Fitting a minibinder to the strands and loops of a phage protein

A surface that mixes exposed hydrophobic side chains, open backbone edges and flexible arginines and lysines asks several things of a binder. It must cover the greasy patches, replace the hydrogen bonds of the water it displaces, and put its charges in suitable company. Here that surface belongs to a phage virion morphogenesis protein from Hyphomicrobiales, and the partner is a 65-residue minibinder.

The target sequence: MISIDLRLEGIESVDRALQKLDPIDGAALMTGIARMVQEQTRRRITSEKTAPSGAAWKPNREGTPILYKSGALARSIDYSVSGDTAIIGSGLIYAGVHQNGATIVPKKAKRLVFRLGNRTVFARKVTIPARPFIGLSSENAEDVIDQVGRYVRARIGGG

The starting binder: EIEFNDEEQELVDRLLSAVMSDDPPSDEDLEEFKKILEKKGKPEEAEEIISELMNGNAKLFDFDD

Backbone model:
Amino acid sequence: MISIDLRLEGIESVDRALQKLDPIDGAALMTGIARMVQEQTRRRITSEKTAPSGAAWKPNREGTPILYKSGALARSIDYSVSGDTAIIGSGLIYAGVHQNGATIVPKKAKRLVFRLGNRTVFARKVTIPARPFIGLSSENAEDVIDQVGRYVRARIGGG
Amino acid sequence: EIEFNDEEQELVDRLLSAVMSDDPPSDEDLEEFKKILEKKGKPEEAEEIISELMNGNAKLFDFDD
């Protein structure tokens, strides 16, 4: 599994400072944040093709669209919220390999075994470039902060 | 099981690397591999294998360690 954890701090301090009859619903706020980060991550995979640092992903050998089956990876981006923490990530077996890159070699067998339809093909190794998708860019983080601010101002009622 | 020499095996590794990277395999590499399989007397197997590579359908049987 590959994921990031987001922790929201200071909600209690904000509730005290607002003196509001209806305190901030932290679970709802965290769910909104998690959904935004899920969408930011999906867009990074489908459209931006950049690492959270802002760097473009390494192009493939042909210079063609990279992660061209990214629909499956993007759809696998999910979230869960528990208390003041949101986890956003992918449970696909090979998601971490795309995040970090890898050279996959057989450990004890002579070759890697691949199934291609009804056929079997063997490799000595496969090399997968790093194309990081998990993480927040500075722009992603700013968008989250802006959303939180809008939510808090709406709860104040006068903005 | 089809035997490949070192150059042929490097081509296979490259094609599978492209598929595992979720990238399109090279048209040149696909055509070269098709010719290799046909030369080894496997034209029906070649068509199936090339089709699966073009569609990006490769599953690593032994899950990664």
């Amino acid at each position: 599994m590959i994921s990031i954890d987001l922790r929201l701090e200071g909600i209690e301090s904000v509730d005290r400072a607002l003196q509001k009859l209806d305190p901030i619903d932290g679970a709802a706020l965290m769910t909104g944040i998690a959904r935004m980060v899920q969408e930011q991550t999906r867009r990074r995979i489908t459209s931006e093709k950049t690492a959270p640092s802002g760097a473009a992903w390494k192009p493939n050998r042909e210079g063609t669209p990279i992660l061209y089956k990214s629909g499956a990876l993007a759809r696998s981006i999910d979230y869960s919220v528990s208390g003041d923490t949101a986890i956003i990530g992918s449970g696909l077996i090979y998601a971490g390999v795309h995040q970090n890159g890898a050279t996959i070699v057989p450990k004890k067998a002579k070759r890697l075994v691949f199934r291609l339809g009804n056929r079997t093909v063997f490799a000595r190794k496969v090399t997968i470039p790093a194309r990081p998708f998990i993480g927040l860019s500075s722009e992603n983080a700013e968008d989250v902060i802006d959303q939180v601010g809008r939510y808090v101002r709406a709860r104040i009622g006068g903005g | 099981e089809i035997e490949f020499n070192d150059e042929e095996q490097e081509l296979v590794d490259r094609l599978l690397s492209a598929v595992m990277s979720d990238d399109p395999p090279s048209d040149e590499d696909l055509e070269e591999f098709k010719k290799i399989l046909e030369k080894k007397g496997k034209p029906e197997e070649a068509e199936e294998i090339i089709s699966e590579l073009m569609n990006g359908n490769a599953k690593l049987f032994d899950f990664d360690d």

All structures and binding outcomes here are computed, not measured. Every replacement is in the binder, and each variant is compared with the parent sequence, the best design up to that point.

Binding-wise, the D62N, D65N variant is predicted to be essentially unchanged. In the binder's tail, D62 has no steady contact, whereas N62 hydrogen-bonds to the backbone of target R111 and V113. N65 gives up a glancing touch on target K107. The new bonds bring no net gain, and the parent stays.

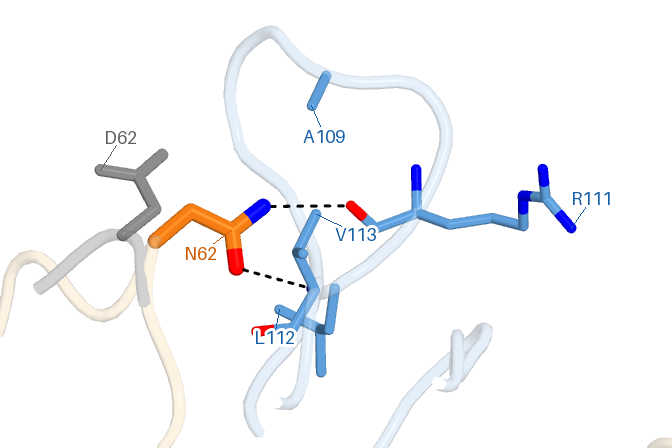
D62N beside target R111, L112 and V113, with the old side chain gray, the new one orange and the target's residues blue. These views use one predicted model apiece and draw its polar contacts as dashes; the description keeps to bonds found in a majority of the models.

Predicted affinity for the D13T, L53V, G56N variant goes down sharply, and the model cannot place the binder reliably. In the parent, D13 in helix 1 meets target A123 and R124, L53 in helix 3 rests on target L116, and loop residue G56 grazes target K69. Without a trustworthy complex, the cause remains open.

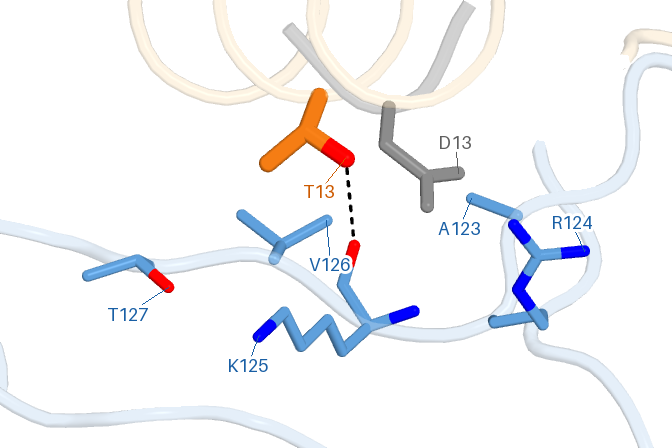
D13T near target A123, R124 and K125.

D22G, S26A and L60M, applied to this binder, yield a predicted affinity about equal to the parent's. G22 keeps the backbone-to-backbone bonds with target L67 and Y68, suggesting that the aspartate side chain is dispensable. A26 loses a hydrogen bond to target E62, while M60 extends the tail's packing to target I104. None is carried forward.

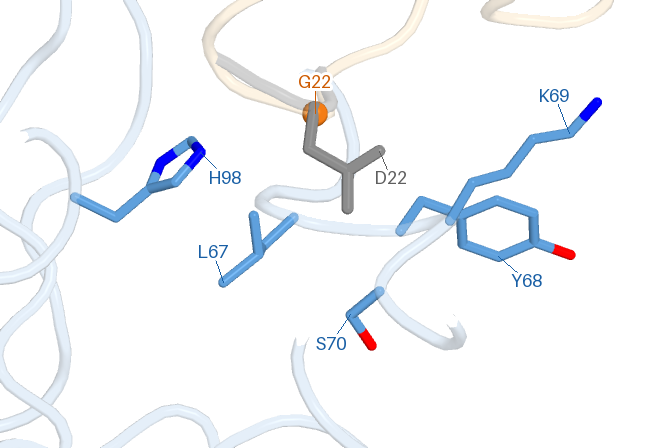
D22G beside target L67, Y68, K69 and S70.

In silico, E1H, E10D, D22G and P24K together should raise affinity for the target. H1 settles against target F122, and D10 forms a salt bridge with target R124 as the binder's D6 loses its own. G22 retains its backbone pairing. Where P24 only skimmed the target loop, K24 makes backbone hydrogen bonds with T64 and P65 and lies against P65 and Y68. Unlike proline, lysine has a backbone NH to donate, which may help, though the credit cannot be divided. This becomes the parent sequence.

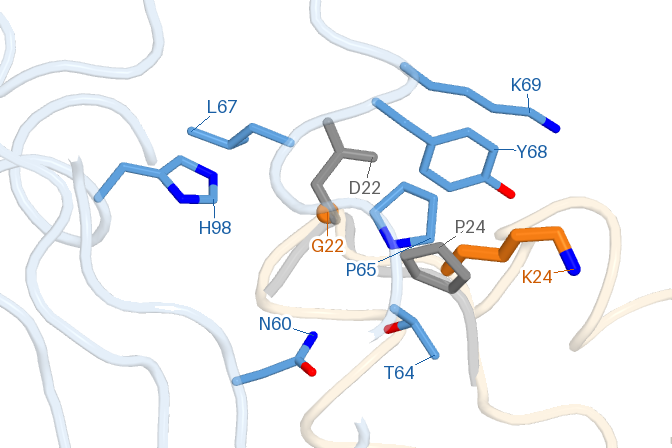
D22G and P24K along target T64, P65, L67 and Y68.

Once E52V and D64L are in the sequence, modelled affinity is lower. E52 in helix 3 lies across target L116 and G117, but the shorter valine reaches only L116, and the binder's nearby E48 and I49 lose some packing. The tail's L64, like the aspartate before it, finds no steady partner. The parent is kept.

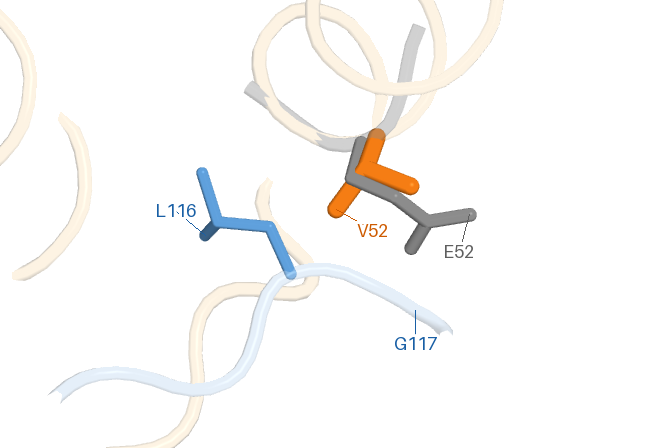
E52V beside target L116 and G117.

Binding-wise, the F61L, D62N variant is predicted to be improved. L61 preserves the backbone pairing with target V113 and packs against both V113 and R115, where phenylalanine in this parent packed only on R115. N62 again bonds to the backbone of target R111 and V113. An amide can donate hydrogen bonds that a carboxylate cannot, but D62N came with no gain earlier, so the benefit may depend on its company. Both replacements join the parent.

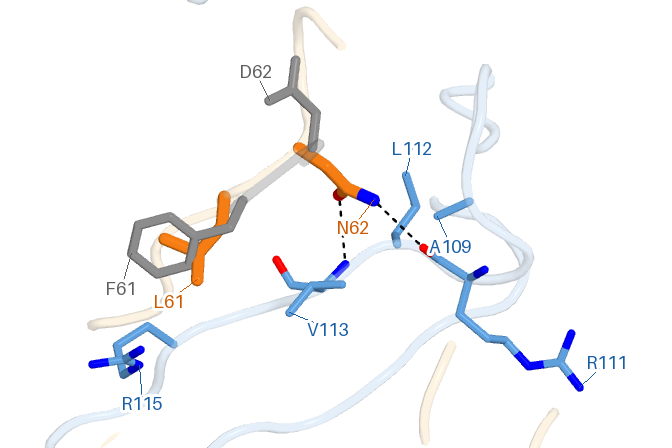
F61L and D62N along target R111, L112, V113 and R115.

Predicted affinity for the G22M, E52L, A58M, F63R variant goes down. M22 and M58 add packing, including on target L73 and F114 respectively, and L52 keeps the glutamate's partners. However, M22 loses the backbone pairing with target L67. R63 leaves the hydrophobic patch of target I93, Y94 and V97 and sits near the like charge of target K107. These costs may outweigh the added packing, and the variant is dropped.

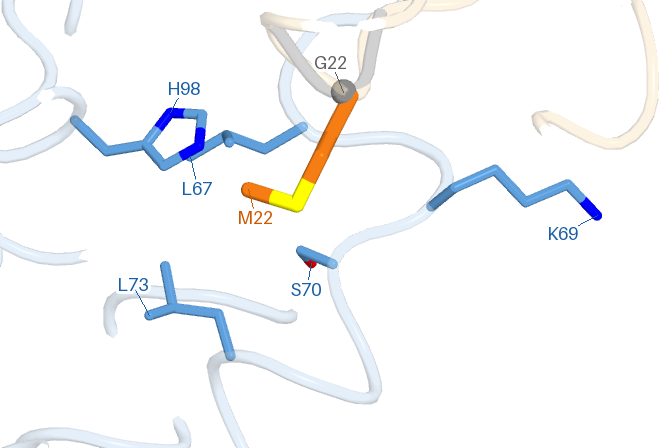
G22M among target L67, K69, S70, L73 and H98.

D29P and L53R, applied to this binder, yield a far looser predicted binder of the target, with no dependable binding mode. Proline could disrupt helix 2, and arginine puts a charge where leucine met target L116. Both variants that replace L53 lose a reliable fit, hinting that leucine matters here, though neither changes it alone.

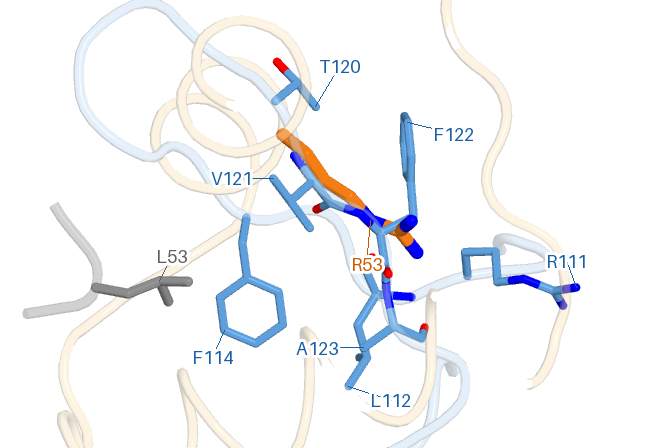
L53R, with the variant laid onto the earlier design's pose, near target F114, V121 and F122.

In silico, M20E, I49L and N62I should lower affinity considerably. M20 in helix 1 sits among target Y94, F114 and I128. Glutamate loses Y94 and brings a charge into greasy surroundings, probably at a cost in shed water. I62 cannot make the asparagine's side-chain hydrogen bonds, and L49 trades target V121 for L116. The parent stands.

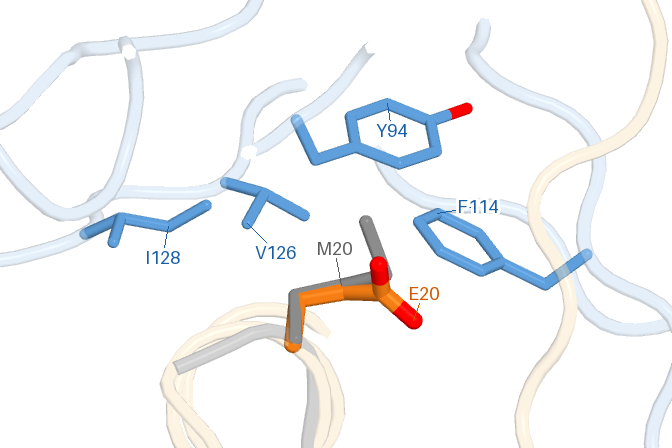
M20E among target Y94, F114, V126 and I128.

Once K24G, E45D, N62D and F63Y are in the sequence, computed affinity is much lower. G24 loses its hold on target T64, P65 and Y68, and the binder's G22 loses its backbone pairing too. D62 drops the bonds to the target strand. D45 still forms a salt bridge with target R119, while Y63 keeps target Y94 and I104 but not I93 or V97. Loosening both loop and tail plausibly explains the fall.

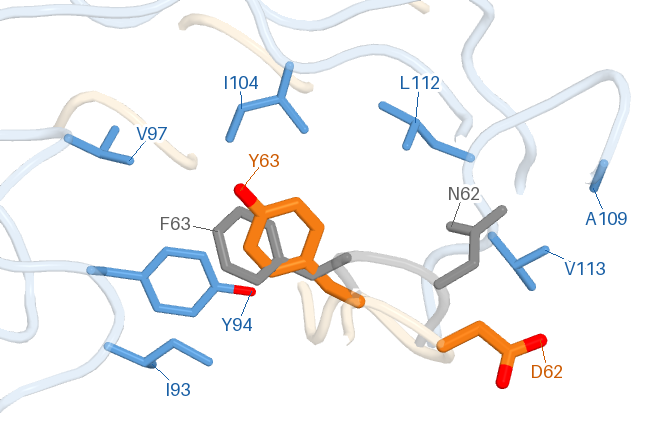
F63Y and N62D near target I93, Y94, I104, L112 and V113.

Binding-wise, the R14E, L16M, D23K, F63L variant is predicted to be badly impaired. D23 hydrogen-bonds to target N60 and L67 and forms a salt bridge with target R131. K23 gives all this up and faces R131 with a like charge, a likely penalty. The smaller L63 also covers less of the hydrophobic patch. E14 has no steady contact, and M16's extra reach to target V121 and A123 does not rescue the variant.

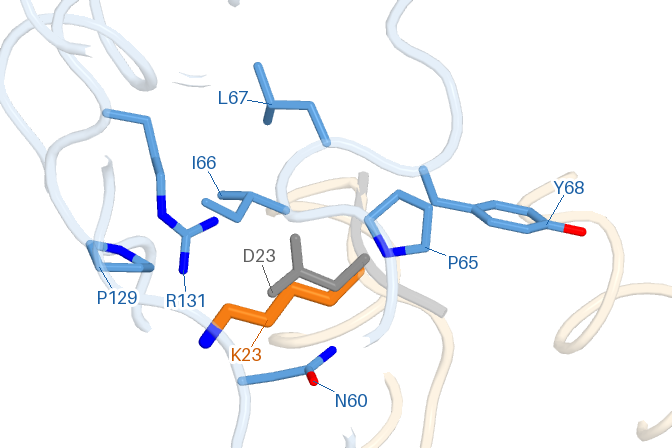
D23K near target N60, L67 and R131.

Predicted affinity for the S21W, N55E variant goes down. At the end of helix 1, S21 only brushes the target, while tryptophan presses against its Y94, V97, H98, I104 and I128. E55 makes a backbone hydrogen bond to target K69. Yet the binder's M20 loses target I128 and its G22 loses target L67, so the large ring may be crowding out useful neighbors.

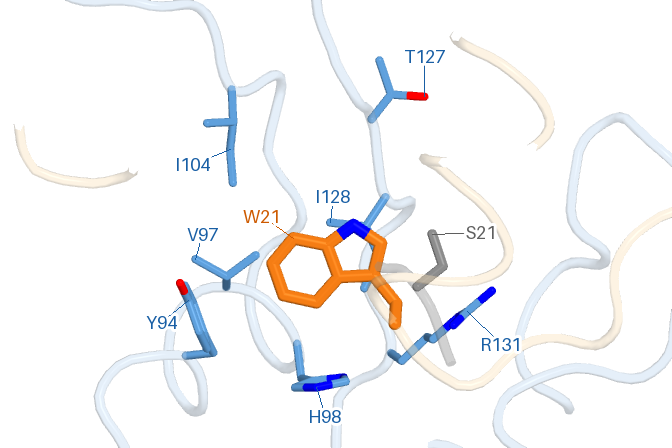
S21W against target Y94, V97, H98, I104 and I128.

D13E, L60F and N62D, applied to this binder, yield a looser predicted binder of the target. E13 keeps the salt bridge to target R124 and adds packing there, and F60 reaches target I104. D62 again lets go of target R111 and V113, making it a reasonable suspect, although the bulkier F60 may contribute. The parent is unchanged.

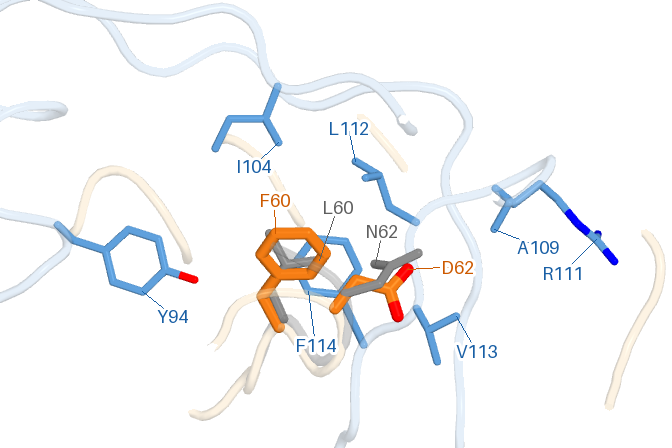
L60F and N62D beside target I104, R111, L112, V113 and F114.

In silico, D13E, A18V and F63Y should raise affinity for the target. The longer E13 again lies along target R124, and V18 touches target E62, where alanine had no steady contact. Y63 loses target V97 but holds I93, Y94 and I104. D13E and F63Y each appeared in a weaker variant that also carried N62D, so those earlier losses may have come from their companions. All three replacements enter the parent sequence.

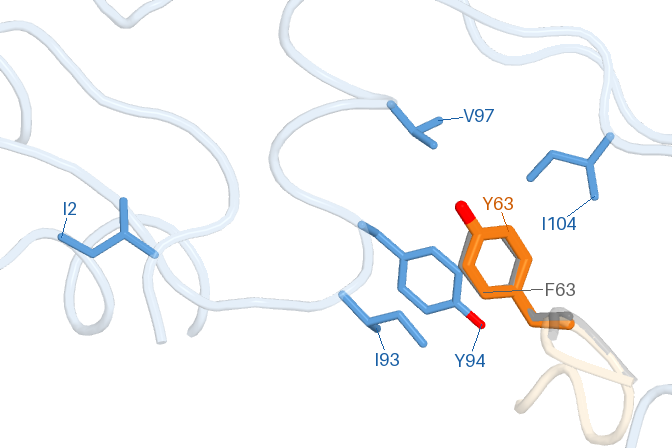
F63Y beside target I93, Y94, V97 and I104.

Once R14F and P25Y are in the sequence, modelled affinity is much lower. F14 exchanges a like-charge encounter with target R61 for packing, which looks helpful, and Y25 grazes target T64 just as proline did. The binder's G22 does lose its pairing with target L67, perhaps because the loop relies on proline's stiffness, but the contacts hardly explain so large a drop.

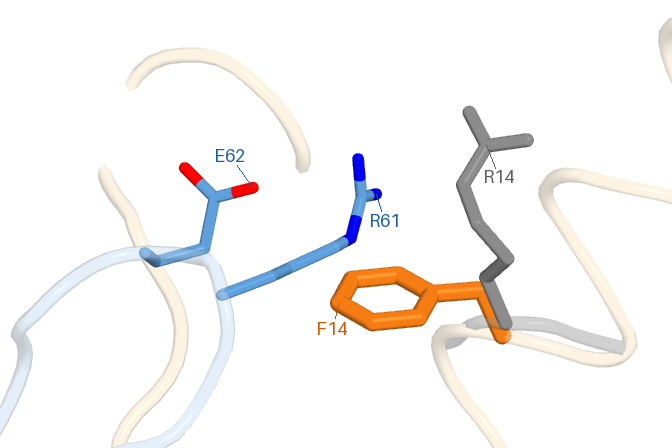
R14F near target R61 and E62.

Binding-wise, the E13D, E45D variant is predicted to be about the same. D13 keeps the glutamate's contacts with target A123 and R124, and D45 in helix 3 adds a salt bridge to target R119. Either acid seems acceptable at these positions, and the parent remains.

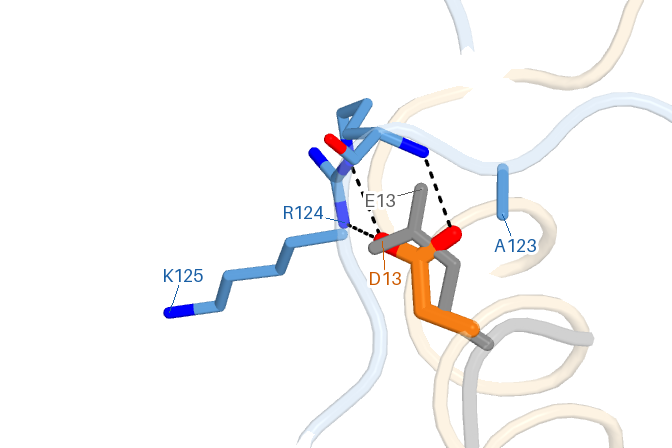
E13D beside target A123, R124 and K125.

Predicted affinity for the E13D, K39G variant stays about the same. D13 packs less against target R124 but retains the salt bridge and the hydrogen bond to its backbone. Position 39 in helix 2 has no steady target contact with either residue. Charge seems to matter more than length at position 13, and neither replacement is kept.

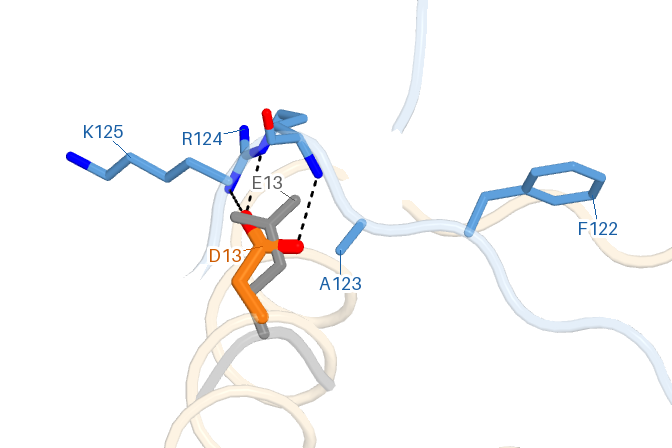
E13D near target F122, A123 and R124.

E52L and L60M, applied to this binder, yield a looser predicted binder of the target. L52 loses target G117, the binder's E48 disengages from target N118, and M60 trades target L112 for I104. L60M appeared earlier without a net loss, whereas every variant with a hydrophobic residue at 52 scores as weaker. That points toward keeping E52, without proving it.

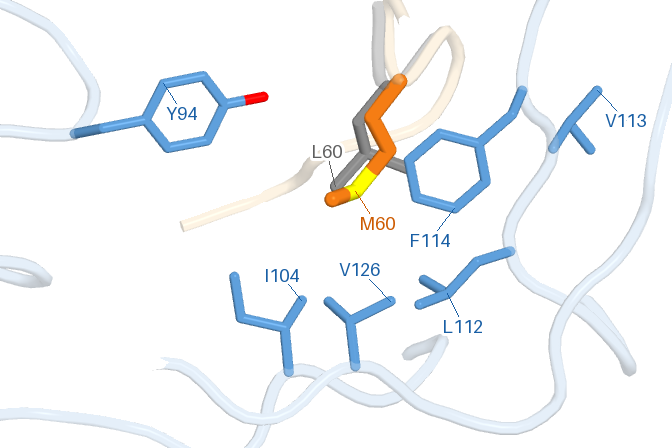
L60M among target I104, L112 and F114.

In silico, R14Q, A58I, L60A and Y63H should lower affinity substantially. Q14 gains a hydrogen bond to target R61, and I58 packs on target L116. But A60 offers target L112 and F114 only a methyl group, and H63 keeps target I104 while losing I93 and Y94. Thinner hydrophobic cover is a plausible cause, and the variant is set aside.

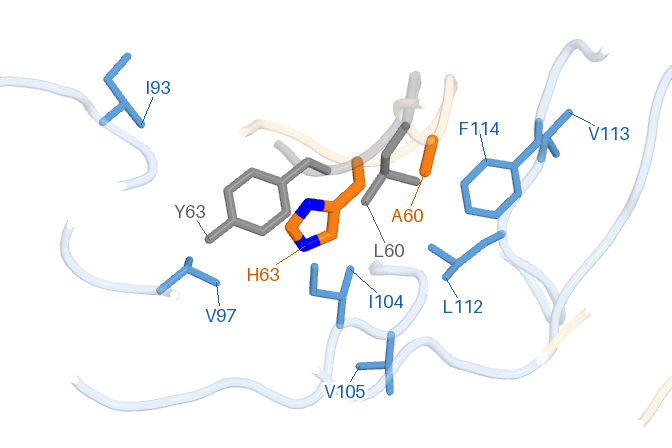
L60A and Y63H near target I93, I104, L112 and F114.

The best design overall carries E1H, E10D, D13E, A18V, D22G, P24K, F61L, D62N and F63Y. It is predicted to bind far better than the start, with a confidently modelled interface.

The final sequence: HIEFNDEEQDLVERLLSVVMSGDKPSDEDLEEFKKILEKKGKPEEAEEIISELMNGNAKLLNYDD

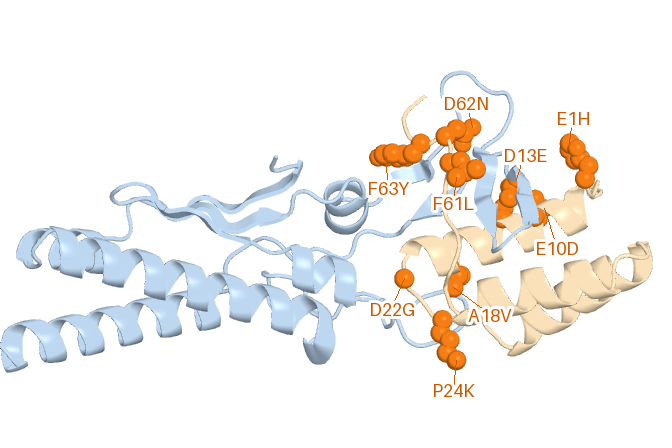
The whole final complex, with the target pale blue, the binder pale orange and side chains that differ from the start as orange spheres.

The predictions favor a binder that follows the target's exposed backbone in two places. Along the target loop from T64 to K69, they favor G22 and K24, with acidic D23 facing target R131. Along the target strand from R111 to R115, they favor the backbone pairing of K59 and L61, with the amide of N62 beside it. The hydrophobic surface is best served by M20 on target Y94, F114 and I128, L60 on target L112 and F114, L53 on target L116, and tyrosine or phenylalanine at 63 on target I93, Y94 and I104. Acids at 10 and 13 suit target R124, and E48 suits target R119.

Since the replacements come in groups, the cautions are inferences. The predictions argue against burying a charge at 20 or 53, placing a positive charge at 23 or 63, adding bulk at 21 or 22, making 52 hydrophobic, shrinking 60, or giving up the amide at 62. R14 is also best left alone, since every variant replacing it is predicted to be far weaker, for reasons its contacts do not reveal.